The target is the bacterial large ribosomal subunit protein uL29.

Target sequence: MKKEEIKELSIQELTAQIEAAEKAYRELKVAHAISPVDNPAKITKDRREIARLKTVLRQKEIAAAKEAASEVK

Starting nanobody, numbered sequentially along the chain: EVQLVESGGGLVQPGGSLRLSCAASGFSIRYFLMAWFRQAPGKEREGVSGILALIDTTYYADSVKGRFTISSDNAKNTVYLQMNSLRPEDTAVYYCARILGGDPSALDPDDADYWGKGTLVTVSS

Modelled complex:
Amino acid sequence: MKKEEIKELSIQELTAQIEAAEKAYRELKVAHAISPVDNPAKITKDRREIARLKTVLRQKEIAAAKEAASEVK
Amino acid sequence: EVQLVESGGGLVQPGGSLRLSCAASGFSIRYFLMAWFRQAPGKEREGVSGILALIDTTYYADSVKGRFTISSDNAKNTVYLQMNSLRPEDTAVYYCARILGGDPSALDPDDADYWGKGTLVTVSS
């Protein structure tokens, strides 16, 4: 299942791929505004895929913070 | 463990075509920038093409644009490079790599965290 595959990614892997995807997404938006080569659904789809990665990254960051706090106790 | 295994190299005449495959294991290619690099004898390894499957984005070196096409099959966890209109200058060992970080358009070999063994492509009459 695709969502489960995302959860297997490390914080470092997610951070790096979000940065790469966001750069590509910004370039796509500029190209589309000047000379549309794709439909508006692709813009929305790509934004949602990046948001999905960000949600999983945030979940992992929260989990890591909780685990670190437990070990200090 | 992460593994990348290239295949499809060989000897081809100028103007010919080859299709390279990179079978990945240990991770899902959907969430990573995957790239092809090549190294000709006596030269440094150079970026050829890349694909970020999550958002269907592809990259190409100027020297191969219009001739090479990168694609992926996420169900098979495999990246492909279709090479058409091959020239003697395309002769090189072609490597599949997983890119972690950096500018995706740069196709910089220093950004790769895993490499395949390479597959030899020879373009000669």

All structures and binding outcomes here are computed predictions, not measurements.

Problem: Can I order the nanobody edit Leu52→Phe without worrying about losing predicted binding?

Solution: Yes, binding should hold steady. In CDR2, Leu52 rests against the target's Ala21, and the larger ring also reaches Ala20. Nearby hydrogen bonds rearrange, with no net benefit. The parent sequence, meaning the best design so far, changes only when a mutant improves on it, so leucine stays.

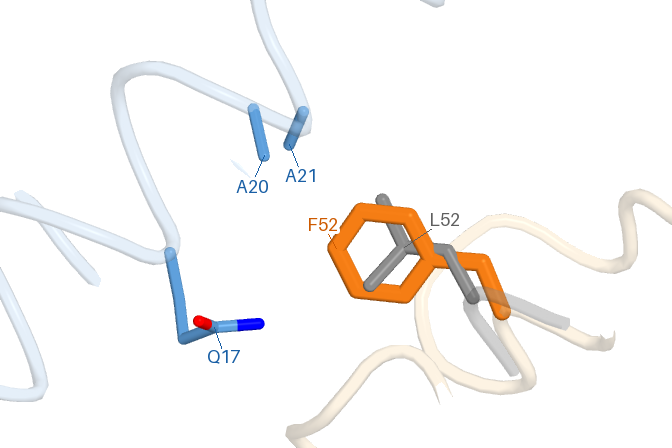
Leu52→Phe beside target Gln17, Ala20 and Ala21, with the old side chain gray, the new one orange and target residues blue. In every panel, a dashed line is a polar contact in that particular model; some don't hold up in repeat predictions, and the text doesn't count them.

Problem: The Thr57→Val mutant and the parent sequence are predicted to bind about equally. True or false?

Solution: True, about equally. Either side chain at this CDR2 position touches the target's Ala24. Valine swaps a hydroxyl for a methyl while keeping the shape, so the hydroxyl appears dispensable.

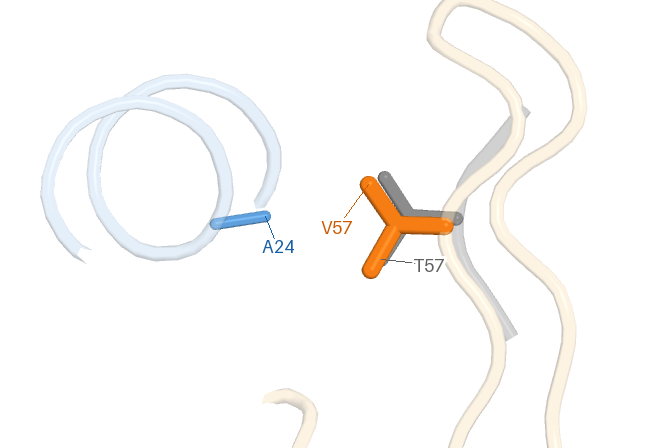
Thr57→Val beside target Ala24.

Problem: What is your best estimate: does Gly101→Phe strengthen, weaken or preserve binding?

Solution: It weakens binding, by this estimate. Gly101 in CDR3 only grazes the target's Ala16 and Gln17, and the mutant has no reliable bound pose. The loop may lack room for a ring or need glycine's backbone freedom.

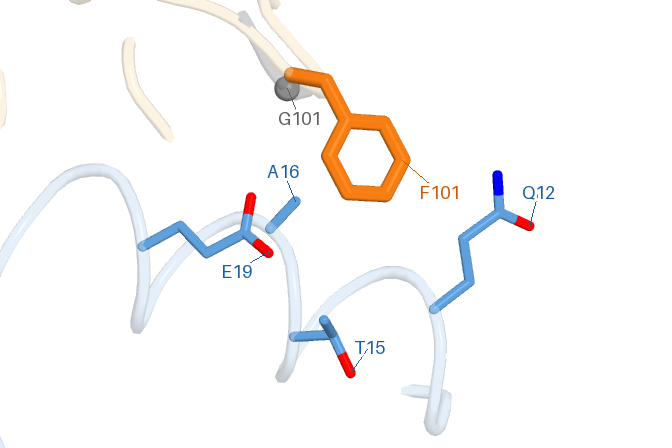
Gly101→Phe with target Gln12, Thr15, Ala16 and Glu19.

Problem: I only have budget for mutants expected to improve binding. Does Leu100→Gln qualify?

Solution: It doesn't; predicted binding goes down. Leu100 in CDR3 lies across the target's Gln12, Glu13 and Ala16, whereas the mutant cannot be placed with confidence. A polar amide probably suits this stretch of helix less well than a nonpolar side chain.

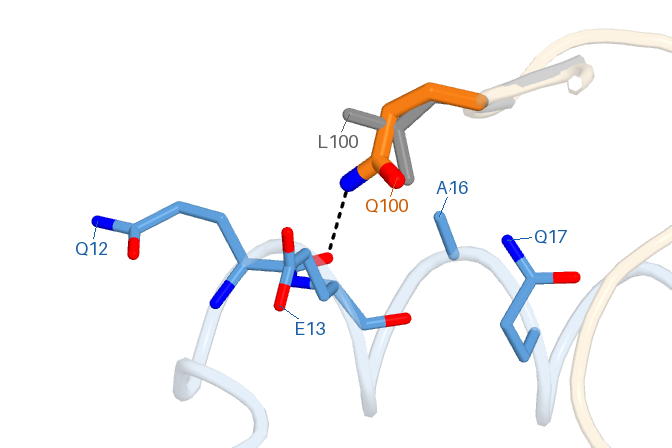
Leu100→Gln with target Gln12, Glu13, Ala16 and Gln17.

Problem: Does combining Tyr31→Phe with Arg98→Ala reduce predicted affinity?

Solution: Yes, modelled affinity decreases. Tyr31 in CDR1 nestles against the target's Glu5, Ile6, Leu9 and Leu53, while Arg98 in CDR3 forms a salt bridge with target Glu13. The mutant loses a hydroxyl and a positive charge, and its pose is uncertain. Either loss could be responsible.

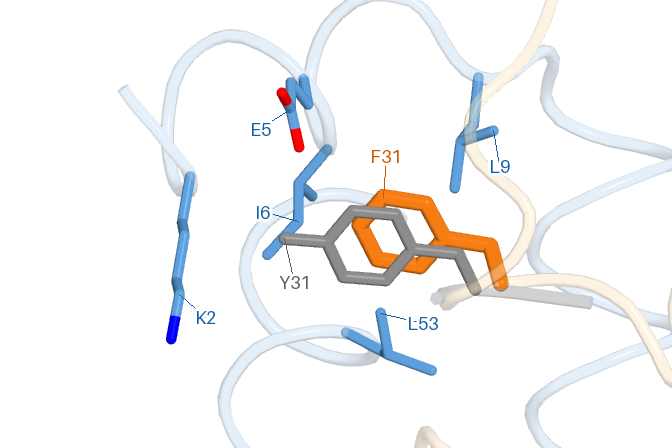
Tyr31→Phe, laid onto the earlier pose, with target Lys2, Glu5, Ile6, Leu9 and Leu53.

Problem: Would Leu54→Phe strengthen the nanobody's modelled grip on the target?

Solution: Yes, it is predicted to strengthen binding. Leu54 in CDR2 touches the target's Glu49 and Leu53. Phenylalanine keeps both and adds Ala21, while the binder's Leu52 gains target Ala20. The ring plausibly fills the space between the target's helices more fully. This mutant becomes the parent sequence.

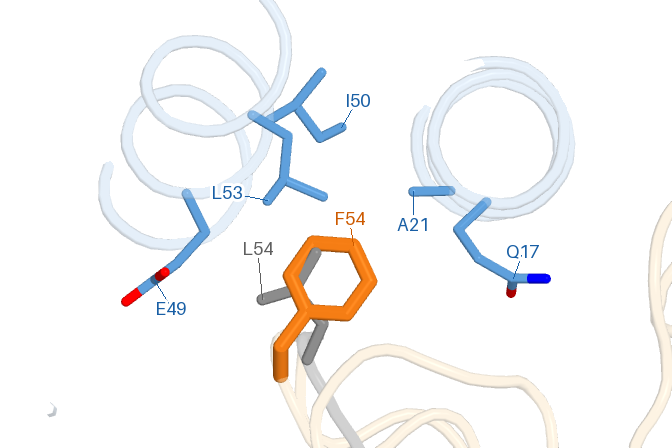
Leu54→Phe with target Gln17, Ala21, Glu49, Ile50 and Leu53.

Problem: Can I order Gly102→Pro without risking a loss of predicted binding?

Solution: Yes, binding should improve greatly. Gly102 in CDR3 only brushes the target's Lys23, whereas proline sits against Glu19. Its ring also restricts the backbone, which may hold the loop in a shape that fits the helix. Pro102 joins the parent sequence.

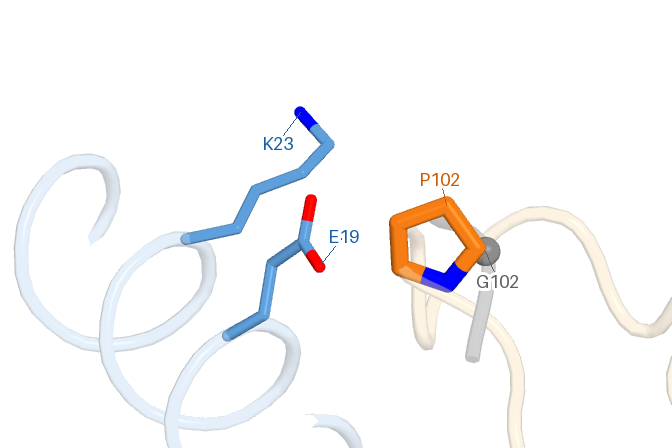
Gly102→Pro with target Glu19 and Lys23.

Problem: A mutant with Tyr59→Arg and Leu100→Met is predicted to bind about as well as the parent sequence. True or false?

Solution: False; it is predicted to bind better. Tyr59, on the CDR2 side, skims the target's Ala24 and Glu27, whereas arginine forms a salt bridge with Glu27. Leu100 by now touches only target Ala16, and flexible, nonpolar methionine spans Gln12, Glu13 and Ala16. The binder's Thr57 and Pro104 also pick up target Ala24. Both edits are carried forward, though their contributions cannot be separated.

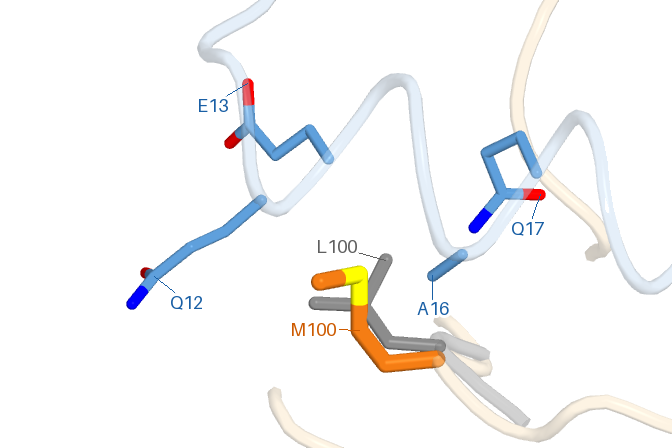
Leu100→Met with target Gln12, Glu13, Ala16 and Gln17.

Problem: Would you estimate that Tyr31→His plus Phe54→Trp strengthens, weakens or preserves binding?

Solution: It weakens binding sharply, by this estimate. Tyr31 leans on the target's Ile6 and Leu53, and Phe54 on Ala21, Glu49, Ile50 and Leu53. Neither replacement keeps a consistent contact. Histidine may be too polar or tryptophan too bulky for this largely hydrophobic patch.

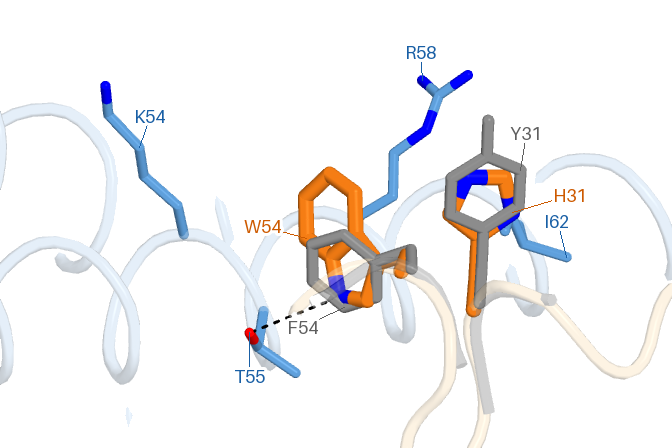
Phe54→Trp and Tyr31→His, with the old binder laid onto the new pose, and target Lys54, Thr55, Arg58 and Ile62.

Problem: My budget covers only predicted improvements. Does Phe32→Tyr qualify?

Solution: It doesn't; computed binding falls steeply. Both rings at this CDR1 position contact the target's Leu9, Glu13 and Gln17, and tyrosine even adds a hydrogen bond to Glu13. The contacts do not explain the drop, but they show that an extra hydrogen bond need not help.

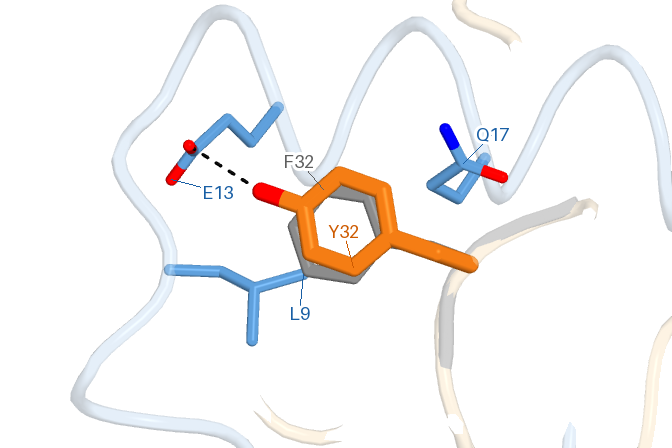
Phe32→Tyr with target Leu9, Glu13 and Gln17.

Problem: Do Leu33→Ile and Phe54→Leu together reduce modelled affinity?

Solution: Yes, predicted affinity decreases greatly, and no dependable pose emerges. Leu33 in CDR1 hydrogen-bonds through its backbone to the target's Gln17, and isoleucine's branching near the backbone might disturb that geometry. The other edit surrenders the ring that helped earlier. Neither can be blamed alone.

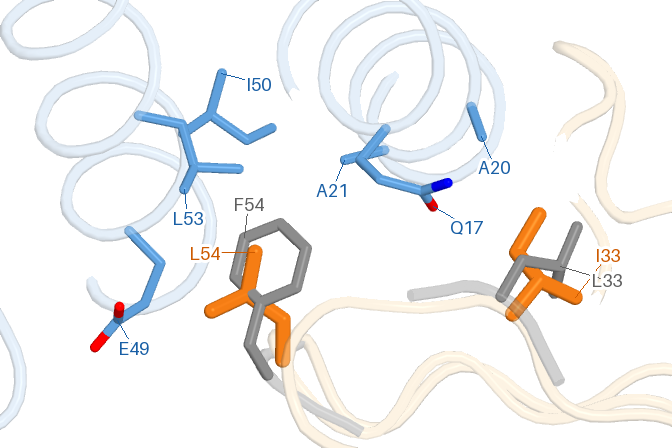
Phe54→Leu and Leu33→Ile with target Gln17, Ala20, Ala21, Glu49, Ile50 and Leu53.

Problem: Would Arg30→Leu tighten the predicted grip?

Solution: No, the modelled grip is far weaker. Arg30 in CDR1 forms a salt bridge with the target's Glu49, which leucine cannot do. The mutant's placement becomes uncertain, suggesting that this charge pair helps anchor the loop.

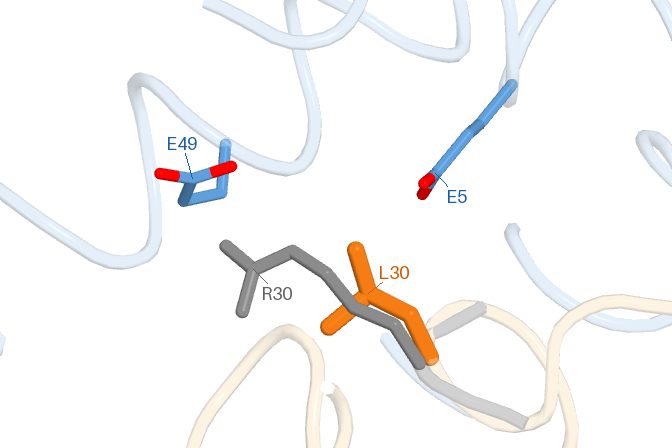
Arg30→Leu, laid onto the earlier pose, with target Glu5 and Glu49.

Problem: Can I order Leu33→Glu and expect to keep binding?

Solution: No, binding is predicted to drop severely, with no convincing pose. Although Leu33 meets the target's Gln17 through its backbone, its side chain evidently matters too. It may support the surrounding loops in a way that charged glutamate cannot.

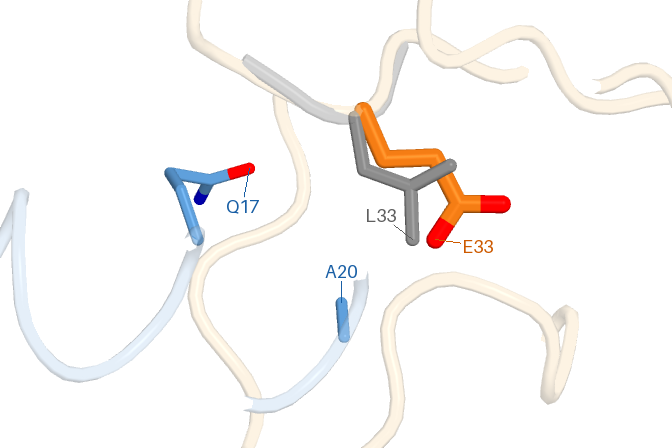
Leu33→Glu, laid onto the earlier pose, with target Gln17 and Ala20.

Problem: The Ser28→Asn mutant and the parent sequence have similar predicted binding. True or false?

Solution: True, they come out about level. Ser28 in CDR1 hydrogen-bonds to the target's Glu5, which asparagine scarcely reaches. That bond seems to contribute little, perhaps because water competes for it.

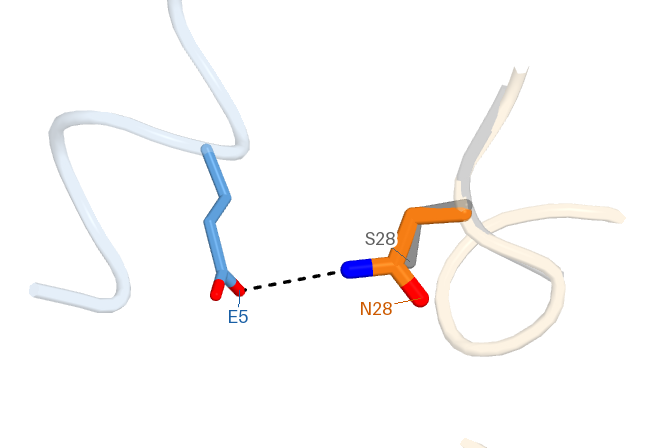
Ser28→Asn beside target Glu5.

Problem: By your best estimate, does Leu33→Thr with Pro104→Lys strengthen, weaken or preserve binding?

Solution: It weakens binding greatly, by this estimate, leaving the pose unresolved. Leu33 normally provides the backbone bond to target Gln17, and Pro104 in CDR3 covers target Ala20, Lys23 and Ala24. Threonine may support the loops poorly, and the new lysine may repel Lys23, but the effects are entangled.

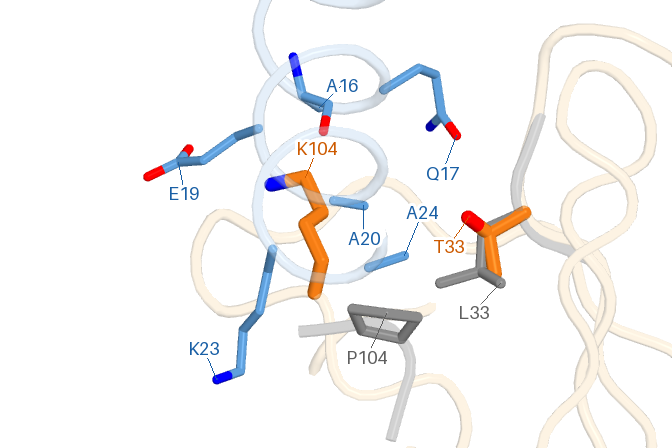
Pro104→Lys and Leu33→Thr, laid onto the earlier pose, with target Ala16, Gln17, Glu19, Ala20, Lys23 and Ala24.

Problem: I can only afford mutants predicted to bind better. Does Ile55→Lys qualify?

Solution: It doesn't; modelled binding plunges. Ile55 in CDR2 fits against the target's Ala21 and Asp46, and its backbone bonds to target Lys42. Lysine could in principle pair with Asp46, yet no trustworthy pose results. The site probably needs compact nonpolar bulk.

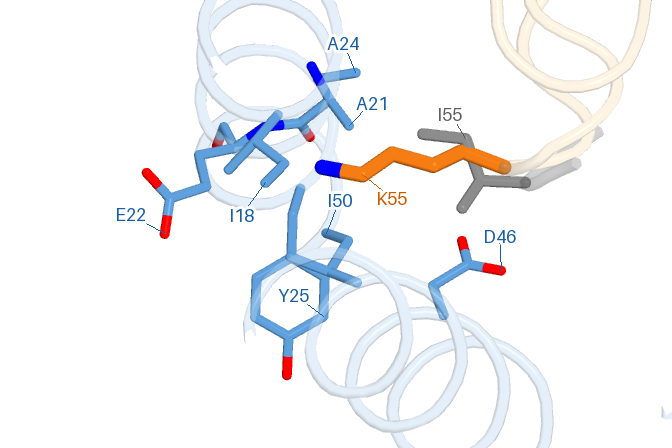
Ile55→Lys, laid onto the earlier pose, with target residues including Ala21, Tyr25, Asp46 and Ile50.

Problem: Does Ser28→Thr reduce computed affinity?

Solution: No, predicted affinity stays steady. Threonine gives up serine's hydrogen bond to the target's Glu5 and makes only glancing contact with Glu5 and Glu8. As with asparagine, the position appears tolerant.

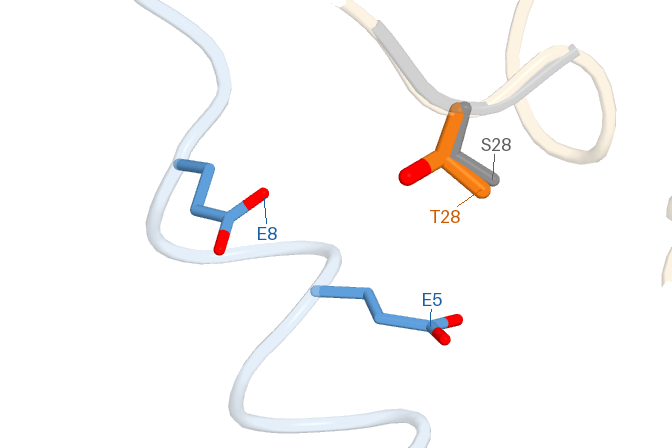
Ser28→Thr with target Glu5 and Glu8.

Problem: Would Ile99→His together with Gly101→Leu strengthen the modelled grip?

Solution: No, predicted binding is much weaker and the pose is in doubt. In CDR3, the Ile99 backbone bonds to the target's Gln17, while Gly101 lightly touches target Ala16 and Ala20. Crowding at 101 would fit the earlier phenylalanine result, though histidine could also unsettle the loop.

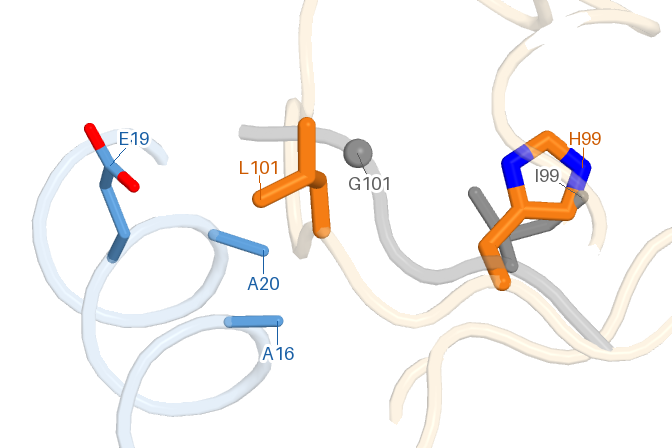
Gly101→Leu and Ile99→His, laid onto the earlier pose, with target Ala16, Glu19 and Ala20.

Problem: Can I order Tyr31→Leu plus Gly101→Ala without worrying about predicted binding?

Solution: No, binding is expected to fall sharply, and the mutant lacks a reliable pose. Leucine removes the aromatic ring that meets the target's Ile6 and Leu53, and alanine adds a methyl near target Ala16 and Ala20. Either edit, or both, could account for the loss.

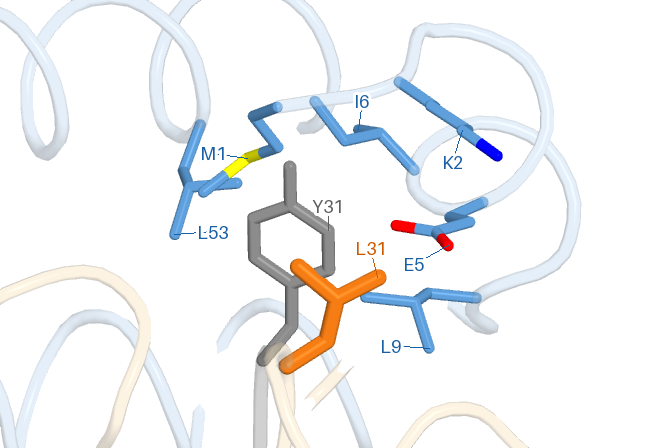
Tyr31→Leu with target residues including Glu5, Ile6, Leu9 and Leu53.

The best design overall carries Leu54→Phe, Tyr59→Arg, Leu100→Met and Gly102→Pro. It has a confidently modelled interface and is predicted to bind far better than the starting nanobody.

Final sequence: EVQLVESGGGLVQPGGSLRLSCAASGFSIRYFLMAWFRQAPGKEREGVSGILAFIDTTRYADSVKGRFTISSDNAKNTVYLQMNSLRPEDTAVYYCARIMGPDPSALDPDDADYWGKGTLVTVSS

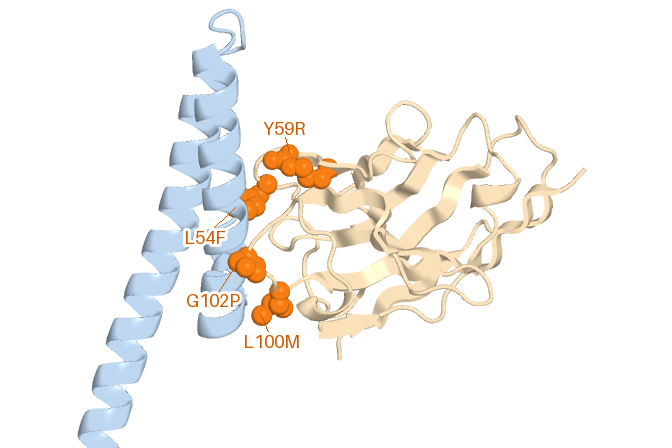
The final complex, with the target pale blue, the binder pale orange and side chains that differ from the start as orange spheres.

For this target, the predictions favor well-fitted nonpolar side chains against its helices. On the binder, that means phenylalanine at 54 over target Ala21, Ile50 and Leu53, phenylalanine at 32 by target Leu9, isoleucine at 55, methionine or leucine at 100, and proline at 102 against target Glu19. They also favor keeping Leu33, whose backbone meets target Gln17, and Gly101. Tyr31, Ile99 and Pro104 are sensible to retain, though each is changed only alongside another edit.

Binder arginines at 30, 59 and 98 pair with target Glu49, Glu27 and Glu13, with the clearest evidence for Arg30, and binder Asp56 pairs with target Lys45. Binder positions 28, 52 and 57 tolerate the modest swaps tried. The predictions argue against charge at 33 or 55, a polar amide at 100, a hydroxyl on the ring at 32, and added bulk at 101.